# Substitutions in a nanobody against a winged helix-turn-helix regulator

The target is a winged helix-turn-helix transcriptional regulator from the Terrabacteria group, a member of a fold family best known for binding DNA. The binder is a nanobody, a single antibody domain that reaches its target mainly through three loops, CDR1, CDR2 and CDR3. Residues are numbered sequentially along each chain.

Target sequence: MPKRQDDVLSGVLNDVLADKIIEVIQNDPKITQVELVKILNIPYRSLQRKMDEMKDSGRIERIGGKRYGHWKINE

Starting design: QVQLVETGGGLVQTGGSLRLSCKASGRTSSILYMGWFRQAPGKERDFVAKIGRVLGITTYADSVKGRFTISRDNASNMVYLLMNNLKPEDTAVYYCAAARRSGSFNTDPEDYDYWGQGTQVTVSS

Computed backbone of the complex, before any changes:
């Protein structure tokens, strides 16, 4: 496959950090961002920024509050 | 499109072991999960196991937990199901499946976009 075509598809589909976050949340919807940082081994600010982007784009939602809520993945 | 091809089915005695393989080809970069389902005659397709493509997080049906192991080799686009301590009730056609999207748990057949043709596993007494 041409690299340029793969780069375009990869740009849309190759959001590796987002995919990792989704995989963890599906397995543990109540996971906290602190726990996510530990699993993903990334800076907390990087996780916060990415999850804010995902919330803004509608890929994930926080249901309930910070303390007792859970993550919902939008299909 | 994605093509899935299962191999490794066969006849095995109770207590035996078998390893199924599934090779994915085509536009595999969009796949988020791969898994195994099984279908005995006259029954619905039942979830067996799944594995996430990015982190490798695994989930198993209760009926196979501790006996079956799902694993992957992303470089070769392979997913495996190692089946130990096989029982007659494990007899079924086993299907490899792939999903481009996350459902709540990805344990329903409706969550999966691509399917193999299946491989028969028969466990005899």
């Amino acid at each position: 496959m041409p690299k340029r075509q793969d780069d375009v598809l990869s740009g849309v589909l190759n959001d590796v950090l987002a995919d990792k976050i989704i995989e963890v949340i599906q397995n543990d919807p109540k996971i906290t961002q602190v726990e996510l940082v530990k699993i993903l081994n990334i800076p907390y600010r990087s996780l916060q920024r990415k999850m804010d982007e995902m919330k803004d784009s509608g890929r994930i939602e926080r249901i309930g509050g910070k303390r007792y809520g859970h993550w919902k993945i939008n299909e | 499109q994605v093509q899935l091809v299962e191999t490794g089915g066969g006849l095995v005695q109770t207590g035996g072991s078998l390893r199924l393989s599934c090779k994915a080809s085509g536009r595999t970069s969009s796949i988020l999960y791969m898994g195994w389902f099984r279908q005995a005659p006259g029954k619905e397709r039942d979830f067996v196991a799944k594995i996430g493509r990015v982190l490798g997080i695994t989930t198993y049906a209760d009926s196979v937990k501790g006996r079956f192991t799902i694993s992957r080799d992303n470089a070769s686009n392979m997913v495996y199901l190692l089946m130990n301590n096989l029982k007659p009730e494990d007899t079924a056609v086993y299907y490899c499946a792939a999903a481009r999207r996350s459902g709540s748990f990805n344990t329903d057949p409706e969550d999966y976009d691509y399917w193999g043709q299946g491989t028969q596993v028969t466990v005899s007494s």

In the starting model, the nanobody sat mostly against target helices. CDR2 lay along Lys20, Glu23, Val24 and Asn27 of the target: Val54 and Leu55 rested on Lys20, while backbone hydrogen bonds ran from positions 54 to 57 to Glu23. In CDR1, Leu32 lay against Asp19, and Tyr33 covered Glu23 and Gln26. Lys50, Tyr33, Gly103 and Asn106 all hydrogen-bonded to Gln26, and Arg101 of CDR3 leaned on Glu75. All of these structures are computed, and each change in binding reflects how favorably a structure prediction model judged the variant's interface, not a laboratory measurement.

1. The first variant carried Leu55→Ala in CDR2. Leu55 lay on the target's Lys20 and Glu23, and its backbone hydrogen-bonded to Glu23. Binding of the binder after this substitution was predicted to be far worse than that of the best design so far, here the starting design, which was kept. The model found no dependable placement for the variant, so Ala55's contacts cannot be read. Alanine's much smaller side chain probably gave up too much nonpolar surface.

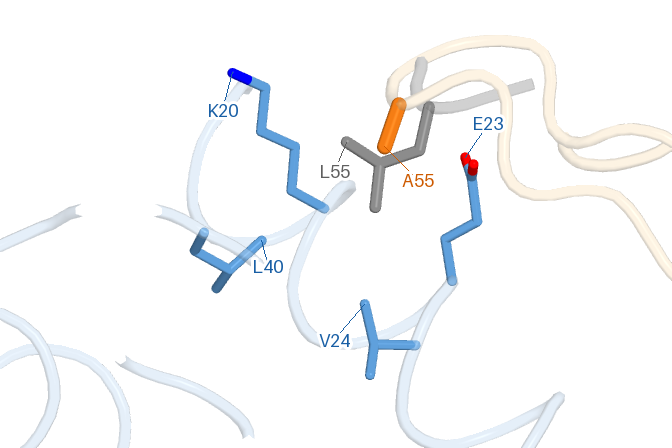
Leu55→Ala in the binder, with the old side chain in gray, the new one in orange and the target's Lys20, Glu23, Val24 and Leu40 in blue. Dashes in these pictures mark polar contacts in a single prediction; the text follows the consensus of the predictions, so the two can differ.

2. The next substitution was Ser102→Ala in CDR3. Ser102 made only slight contact with the target's Ile22, Gln26, Ile73 and Glu75. Should the binder carry Ser102→Ala, its affinity for the target was predicted to rise, and this variant became the best design so far. Ala102 settled against Ile73. A likely reason is that alanine, lacking serine's hydroxyl, is better suited to a nonpolar neighbor.

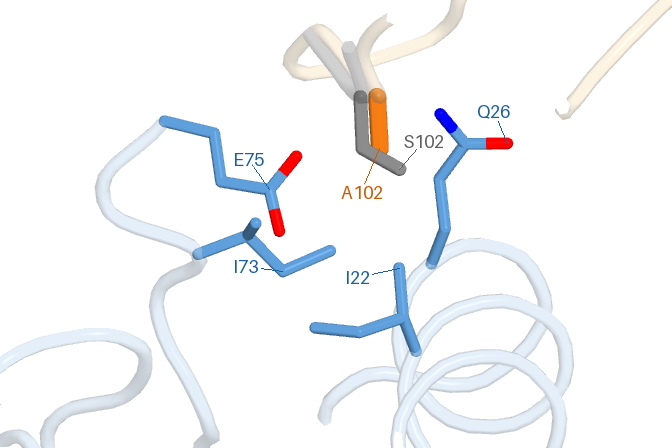
Ser102→Ala in the binder, beside the target's Ile22, Gln26, Ile73 and Glu75.

3. Leu32→Tyr/Ile57→Leu/Thr58→Ser changed CDR1 and CDR2 together. Leu32 rested on Asp19 of the target; Ile57 covered Glu23, Val24 and Asn27 and bonded to Glu23 through its backbone; Thr58 had no lasting contact. Against the best design so far, this variant was predicted to lose on affinity, and it was not kept. Tyr32 held no steady contact, Leu57 repeated the contacts of Ile57, and Ser58 only grazed Asn27. Ala102 also came away from Ile73. The lost contacts may account for the decline, but the three substitutions cannot be separated.

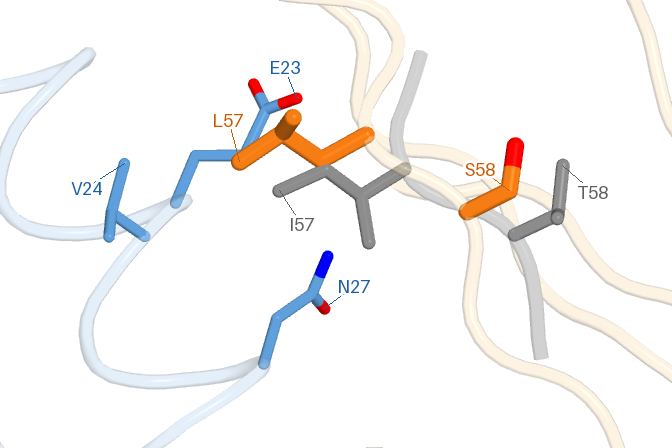
Ile57→Leu and Thr58→Ser in the binder, near the target's Glu23, Val24 and Asn27.

4. Ile57→Leu/Thr58→Ser/Asn106→Leu kept two of those changes and added one in CDR3, where Asn106 hydrogen-bonded to the target's Gln26. Binding of the binder after these substitutions was predicted to be worse than that of the best design so far, which stayed in place. Leu57 again matched Ile57, and Ser58 met Asn27 only lightly. Leu106 just brushed Gln26. The bonds from Tyr33, Lys50 and Gly103 to Gln26 disappeared, while Ser104 and Phe105 gained backbone bonds to it. Leucine's side chain cannot hydrogen-bond as asparagine's does, a plausible part of the loss, though no single change was isolated.

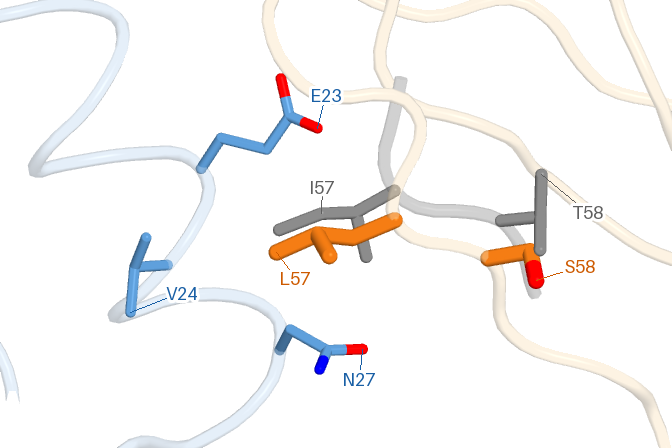
Ile57→Leu and Thr58→Ser in the binder, near the target's Glu23, Val24 and Asn27, from the variant that also carried Asn106→Leu.

5. Gly103→Arg placed a long, positively charged side chain in CDR3. Gly103 had bonded to the target's Gln26 through its backbone. Should the binder carry Gly103→Arg, its affinity for the target was predicted to hold about steady, so the best design so far was unchanged. Arg103 touched Gln26 and Glu75 only lightly, and Ser104 took up a backbone bond to Gln26. That replacement bond may have offset the one lost.

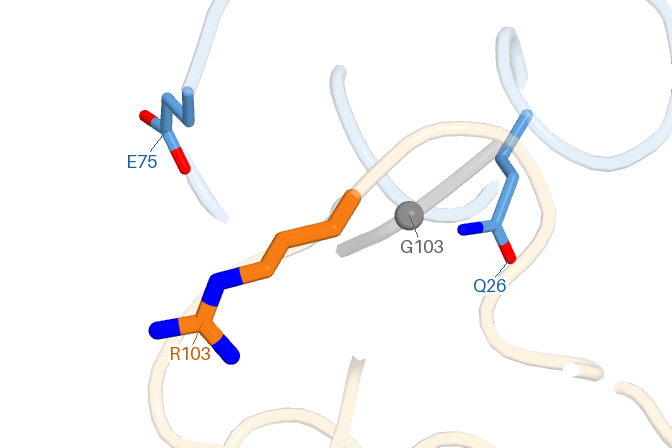
Gly103→Arg in the binder, beside the target's Gln26 and Glu75.

6. Tyr33→Ala/Arg53→Trp/Val54→Leu spanned CDR1 and CDR2. Tyr33 covered the target's Glu23 and Gln26 and hydrogen-bonded to Gln26; Arg53 skimmed Glu23; Val54 lay on Lys20 and bonded to Glu23 through its backbone. Against the best design so far, the variant was predicted to lose on affinity and was set aside. The binder shifted on the target. Ala33 made no steady contact, and Trp53 met Glu23 no more firmly than Arg53 had. Leu54 kept its backbone bond and reached both Asp19 and Lys20. Thr59 gained a hydrogen bond to Asn27 and Arg101 a salt bridge to Glu75, but Lys50 lost its bond to Gln26. Losing the tyrosine's broad, bond-forming side chain may have mattered, though the test does not isolate it.

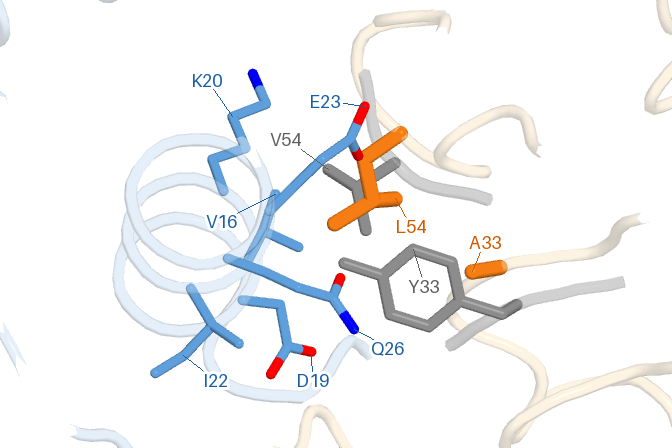
Tyr33→Ala and Val54→Leu in the binder, around the target's Val16, Asp19, Lys20, Ile22, Glu23 and Gln26.

7. Tyr33→Arg/Lys50→Arg/Leu55→Val altered three contact positions. Tyr33 and Lys50 both hydrogen-bonded to the target's Gln26, with Tyr33 also lying on Glu23, while Leu55 covered Lys20 and Glu23. Binding of the binder after these substitutions was predicted to be far worse than that of the best design so far, which was retained. No reliable placement emerged, so there are no new contacts to interpret. Valine is smaller than leucine and may have filled position 55 less well, but any of the three could have contributed.

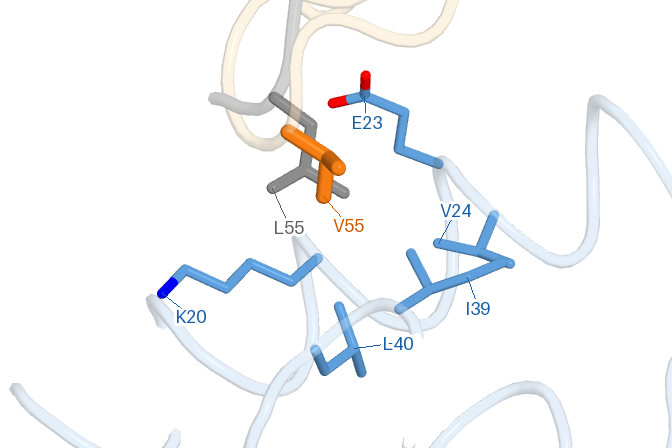
Leu55→Val in the binder, near the target's Lys20, Glu23, Val24, Ile39 and Leu40.

8. Lys50→Leu/Leu55→Glu/Gly103→Pro also changed three contact positions. Lys50 hydrogen-bonded to the target's Gln26, Leu55 lay on Lys20 and Glu23, and Gly103 made a backbone bond to Gln26. Should the binder carry all three, its affinity for the target was predicted to fall steeply, and the best design so far stood. The model could not place the complex with confidence. Glu55 would bring negative charge toward Glu23, a likely source of repulsion, but the separate effects remain unknown.

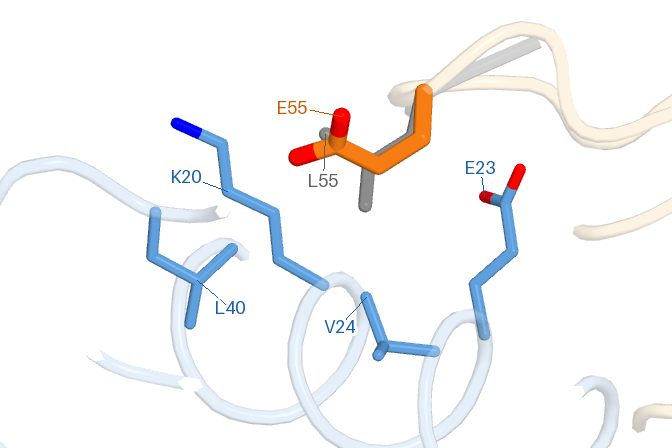
Leu55→Glu in the binder, laid onto the earlier design's pose beside the target's Lys20, Glu23, Val24 and Leu40.

9. Leu32→Tyr was now made alone. Leu32 rested on the target's Asp19. Against the best design so far, the Leu32→Tyr variant was predicted to lose on affinity, and leucine was kept. Tyr32 moved its contact to Ile22. Since one contact replaced another, the contacts do not settle the matter; the larger aromatic ring may simply fit less well here.

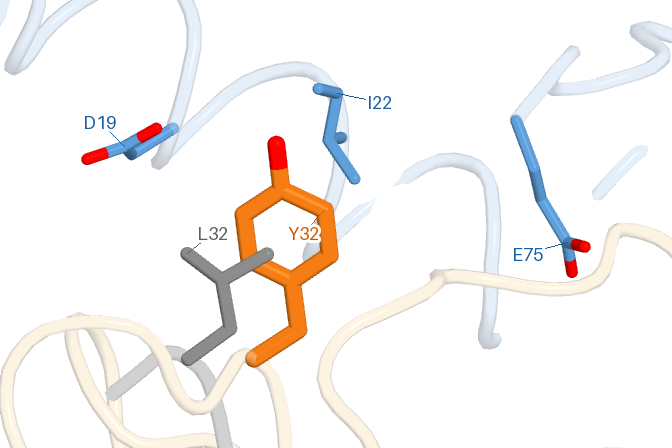
Leu32→Tyr in the binder, near the target's Asp19, Ile22 and Glu75.

10. Phe105→Gln exchanged an aromatic side chain in CDR3 for a polar one. Phe105 had only a light contact with the target's Gln26. Binding of the binder after Phe105→Gln was predicted to be better than that of the best design so far, and the substitution was carried forward with Ser102→Ala. Gln105 touched Gln26 just as lightly, so the contacts explain little. A polar side chain may be better suited to a place with so little nonpolar contact.

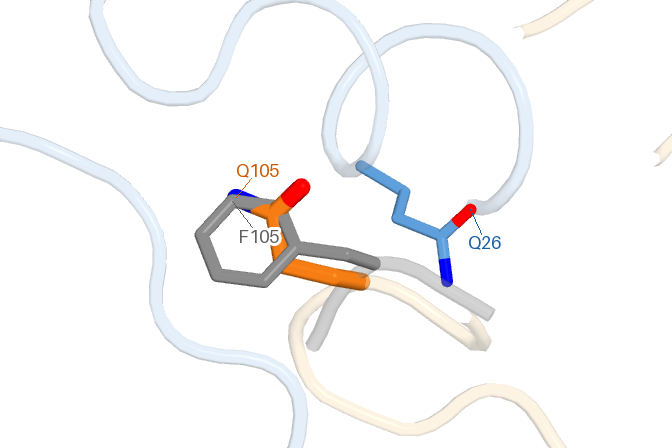
Phe105→Gln in the binder, beside the target's Gln26.

11. Gly103→Arg was made again, now with Gln105 in the background. Gly103 still held its backbone bond to the target's Gln26. Should the binder carry Gly103→Arg, its affinity for the target was predicted to fall, and glycine remained. Arg103 again made only slight contact with Gln26 and Glu75. Ser104 gained a backbone bond to Gln26, and Ala102 gained one to Glu75. These gains do not explain the decline, nor why the same change had been neutral beside Phe105.

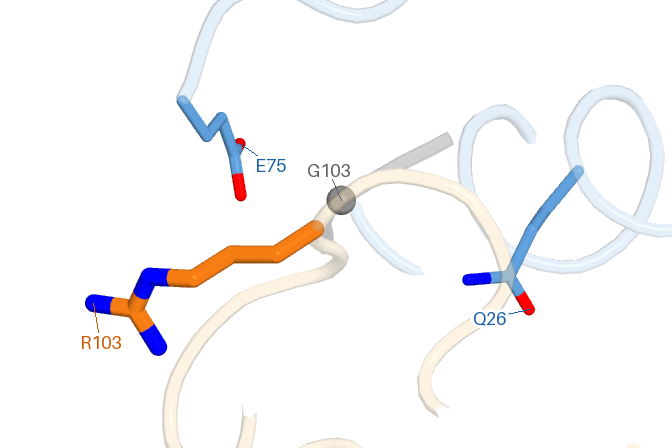
Gly103→Arg in the binder that carried Gln105, beside the target's Gln26 and Glu75.

12. Gly52→Arg added a large charged side chain to CDR2, where Gly52 had only grazed the target's Glu23. Against the best design so far, the Gly52→Arg variant was predicted to lose heavily on affinity, and it was dropped. No trustworthy placement remained. Arginine's charge should attract Glu23, so its bulk is the likelier problem.

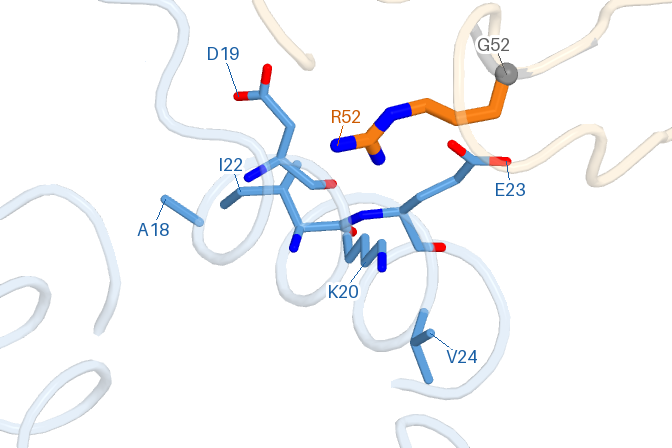
Gly52→Arg in the binder, laid onto the earlier design's pose near the target's Ala18, Asp19, Lys20, Ile22, Glu23 and Val24.

13. Gln105→Arg returned to the CDR3 position that lightly touched the target's Gln26. Binding of the binder after Gln105→Arg was predicted to be about on par with that of the best design so far, which kept its glutamine. Arg105 made the same slight contact. Both side chains are polar, which may be why the exchange mattered little.

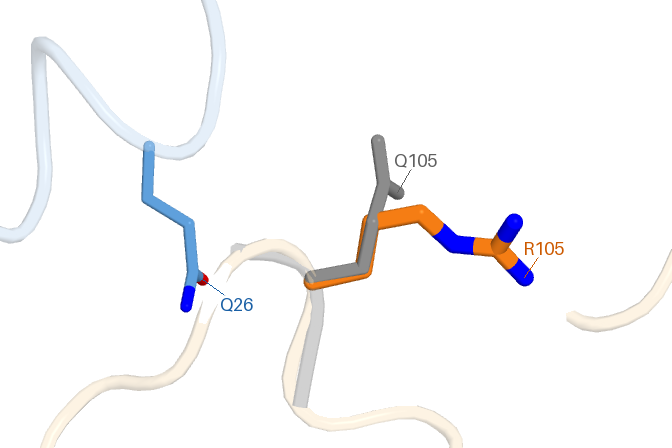
Gln105→Arg in the binder, beside the target's Gln26.

14. Leu55→Asn put a polar side chain at the CDR2 position lying on the target's Lys20 and Glu23. Should the binder carry Leu55→Asn, its affinity for the target was predicted to fall sharply, and leucine stayed. The modelled complex lost any dependable arrangement. Asparagine offers less nonpolar surface than leucine, which probably hurt here, as it may have with alanine.

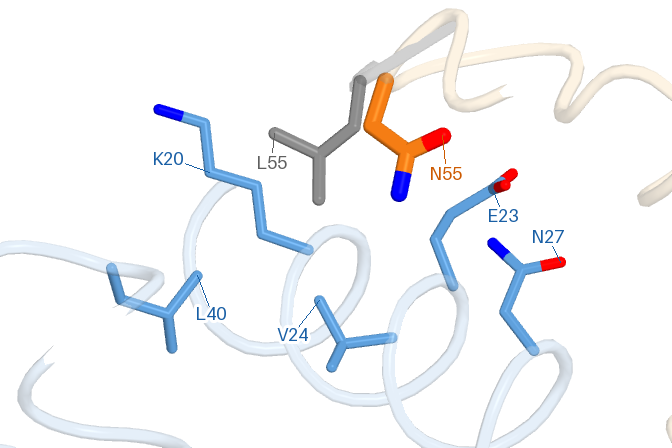
Leu55→Asn in the binder, near the target's Lys20, Glu23, Val24, Asn27 and Leu40.

15. Tyr33→Lys/Gly56→Gln/Ile57→Asp changed three neighbors of the target's Glu23. Tyr33 lay on Glu23 and Gln26 and bonded to the latter; Gly56 and Ile57 bonded to Glu23 through their backbones, and Ile57 also covered Val24 and Asn27. Against the best design so far, this variant was predicted to lose on affinity by a wide margin, and it was rejected. Its placement could not be trusted. Asp57 would put negative charge near Glu23, a probable handicap, but the combination hides each share.

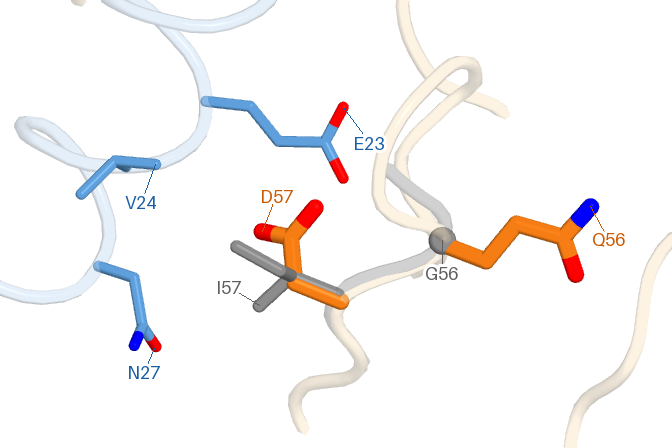
Gly56→Gln and Ile57→Asp in the binder, laid onto the earlier design's pose near the target's Glu23, Val24 and Asn27.

16. Met34→Val/Val54→Leu/Ile57→Leu exchanged nonpolar residues for one another. Met34 had no steady contact with the target; Val54 lay on Asp19 and Lys20, with a backbone bond to Glu23; Ile57 covered Glu23, Val24 and Asn27 and bonded to Glu23. Binding of the binder after these substitutions was predicted to be better than that of the best design so far, and all three were carried forward. Val34 still made no steady contact, Leu54 kept its packing but lost its backbone bond, and Leu57 matched Ile57. Leu55 reached Leu40, Ala102 met Ile22, and Thr58 gained a backbone bond to Asn27, while Arg101 left Glu75. The added nonpolar contacts may have outweighed the losses, but no one substitution can claim the gain.

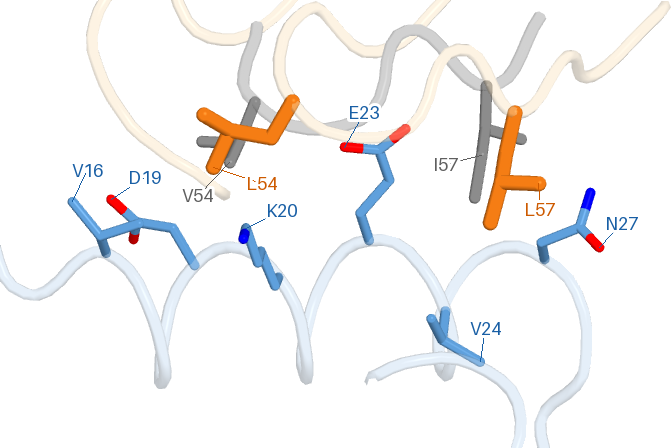
Val54→Leu and Ile57→Leu in the binder, near the target's Val16, Asp19, Lys20, Glu23, Val24 and Asn27.

17. Gly56→Phe placed a large aromatic ring in CDR2, where Gly56 bonded to the target's Glu23 through its backbone. Should the binder carry Gly56→Phe, its affinity for the target was predicted to fall, and glycine was retained. Phe56 kept the backbone bond, so that contact does not explain the result. The ring's bulk may be poorly accommodated.

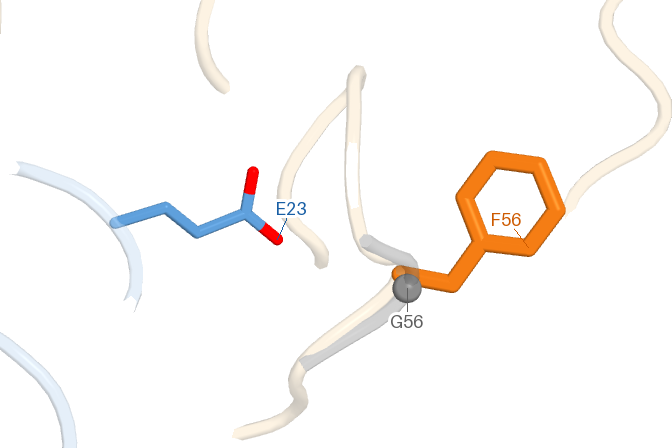
Gly56→Phe in the binder, beside the target's Glu23.

The overall best was therefore the variant from paragraph 16, which carried Met34→Val, Val54→Leu, Ile57→Leu, Ser102→Ala and Phe105→Gln. Its binding was predicted to be far better than that of the starting design, with moderate confidence in the modelled interface.

Final design: QVQLVETGGGLVQTGGSLRLSCKASGRTSSILYVGWFRQAPGKERDFVAKIGRLLGLTTYADSVKGRFTISRDNASNMVYLLMNNLKPEDTAVYYCAAARRAGSQNTDPEDYDYWGQGTQVTVSS

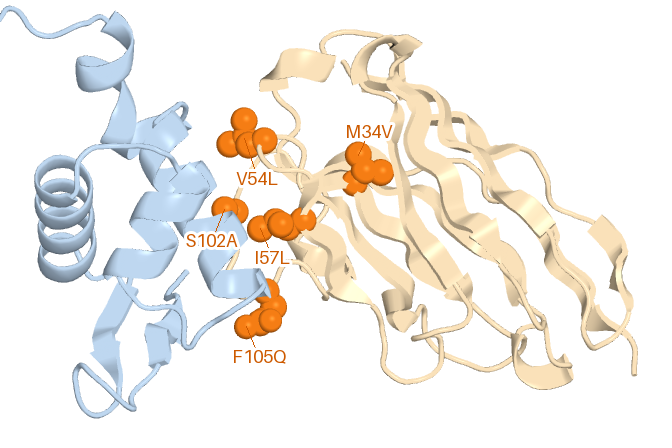
The whole final complex, with the target in pale blue, the binder in pale orange and the side chains that differ from the starting design as orange spheres.

**What this target wants from a binder**

The predictions favor a nonpolar CDR2 ridge against the target helix containing Lys20, Glu23, Val24 and Asn27. Leucine at 55 is the clearest requirement: alanine and asparagine each failed badly alone, and valine and glutamate appeared only in failing combinations. Position 54 accepts valine or leucine. Position 57 suits a nonpolar side chain, but leucine appeared in both better and worse variants, so its advantage over isoleucine is unproven. Glycine is favored at 52 and 56, where arginine and phenylalanine, respectively, were predicted to weaken binding.

Around the target's Gln26, the predictions favor keeping hydrogen-bonding side chains: Tyr33, Lys50 and Asn106. Their replacements fared worse, though always alongside other changes. Leucine is preferred to tyrosine at 32. In CDR3, small Ala102 suits the nonpolar surface offered by Ile22 and Ile73, and Gly103 is the safer choice, since arginine there was neutral once and worse once. Position 105 favors glutamine over phenylalanine and tolerates arginine.

The main things to avoid are shrinking or polarizing Leu55 and adding bulk at the CDR2 glycines. Negative charge near Glu23 is also a reasonable concern, though it was tested only in combinations. In the final model, the binder's Asp111 sits close to the target's Glu75, a pairing of like charges that no variant tested.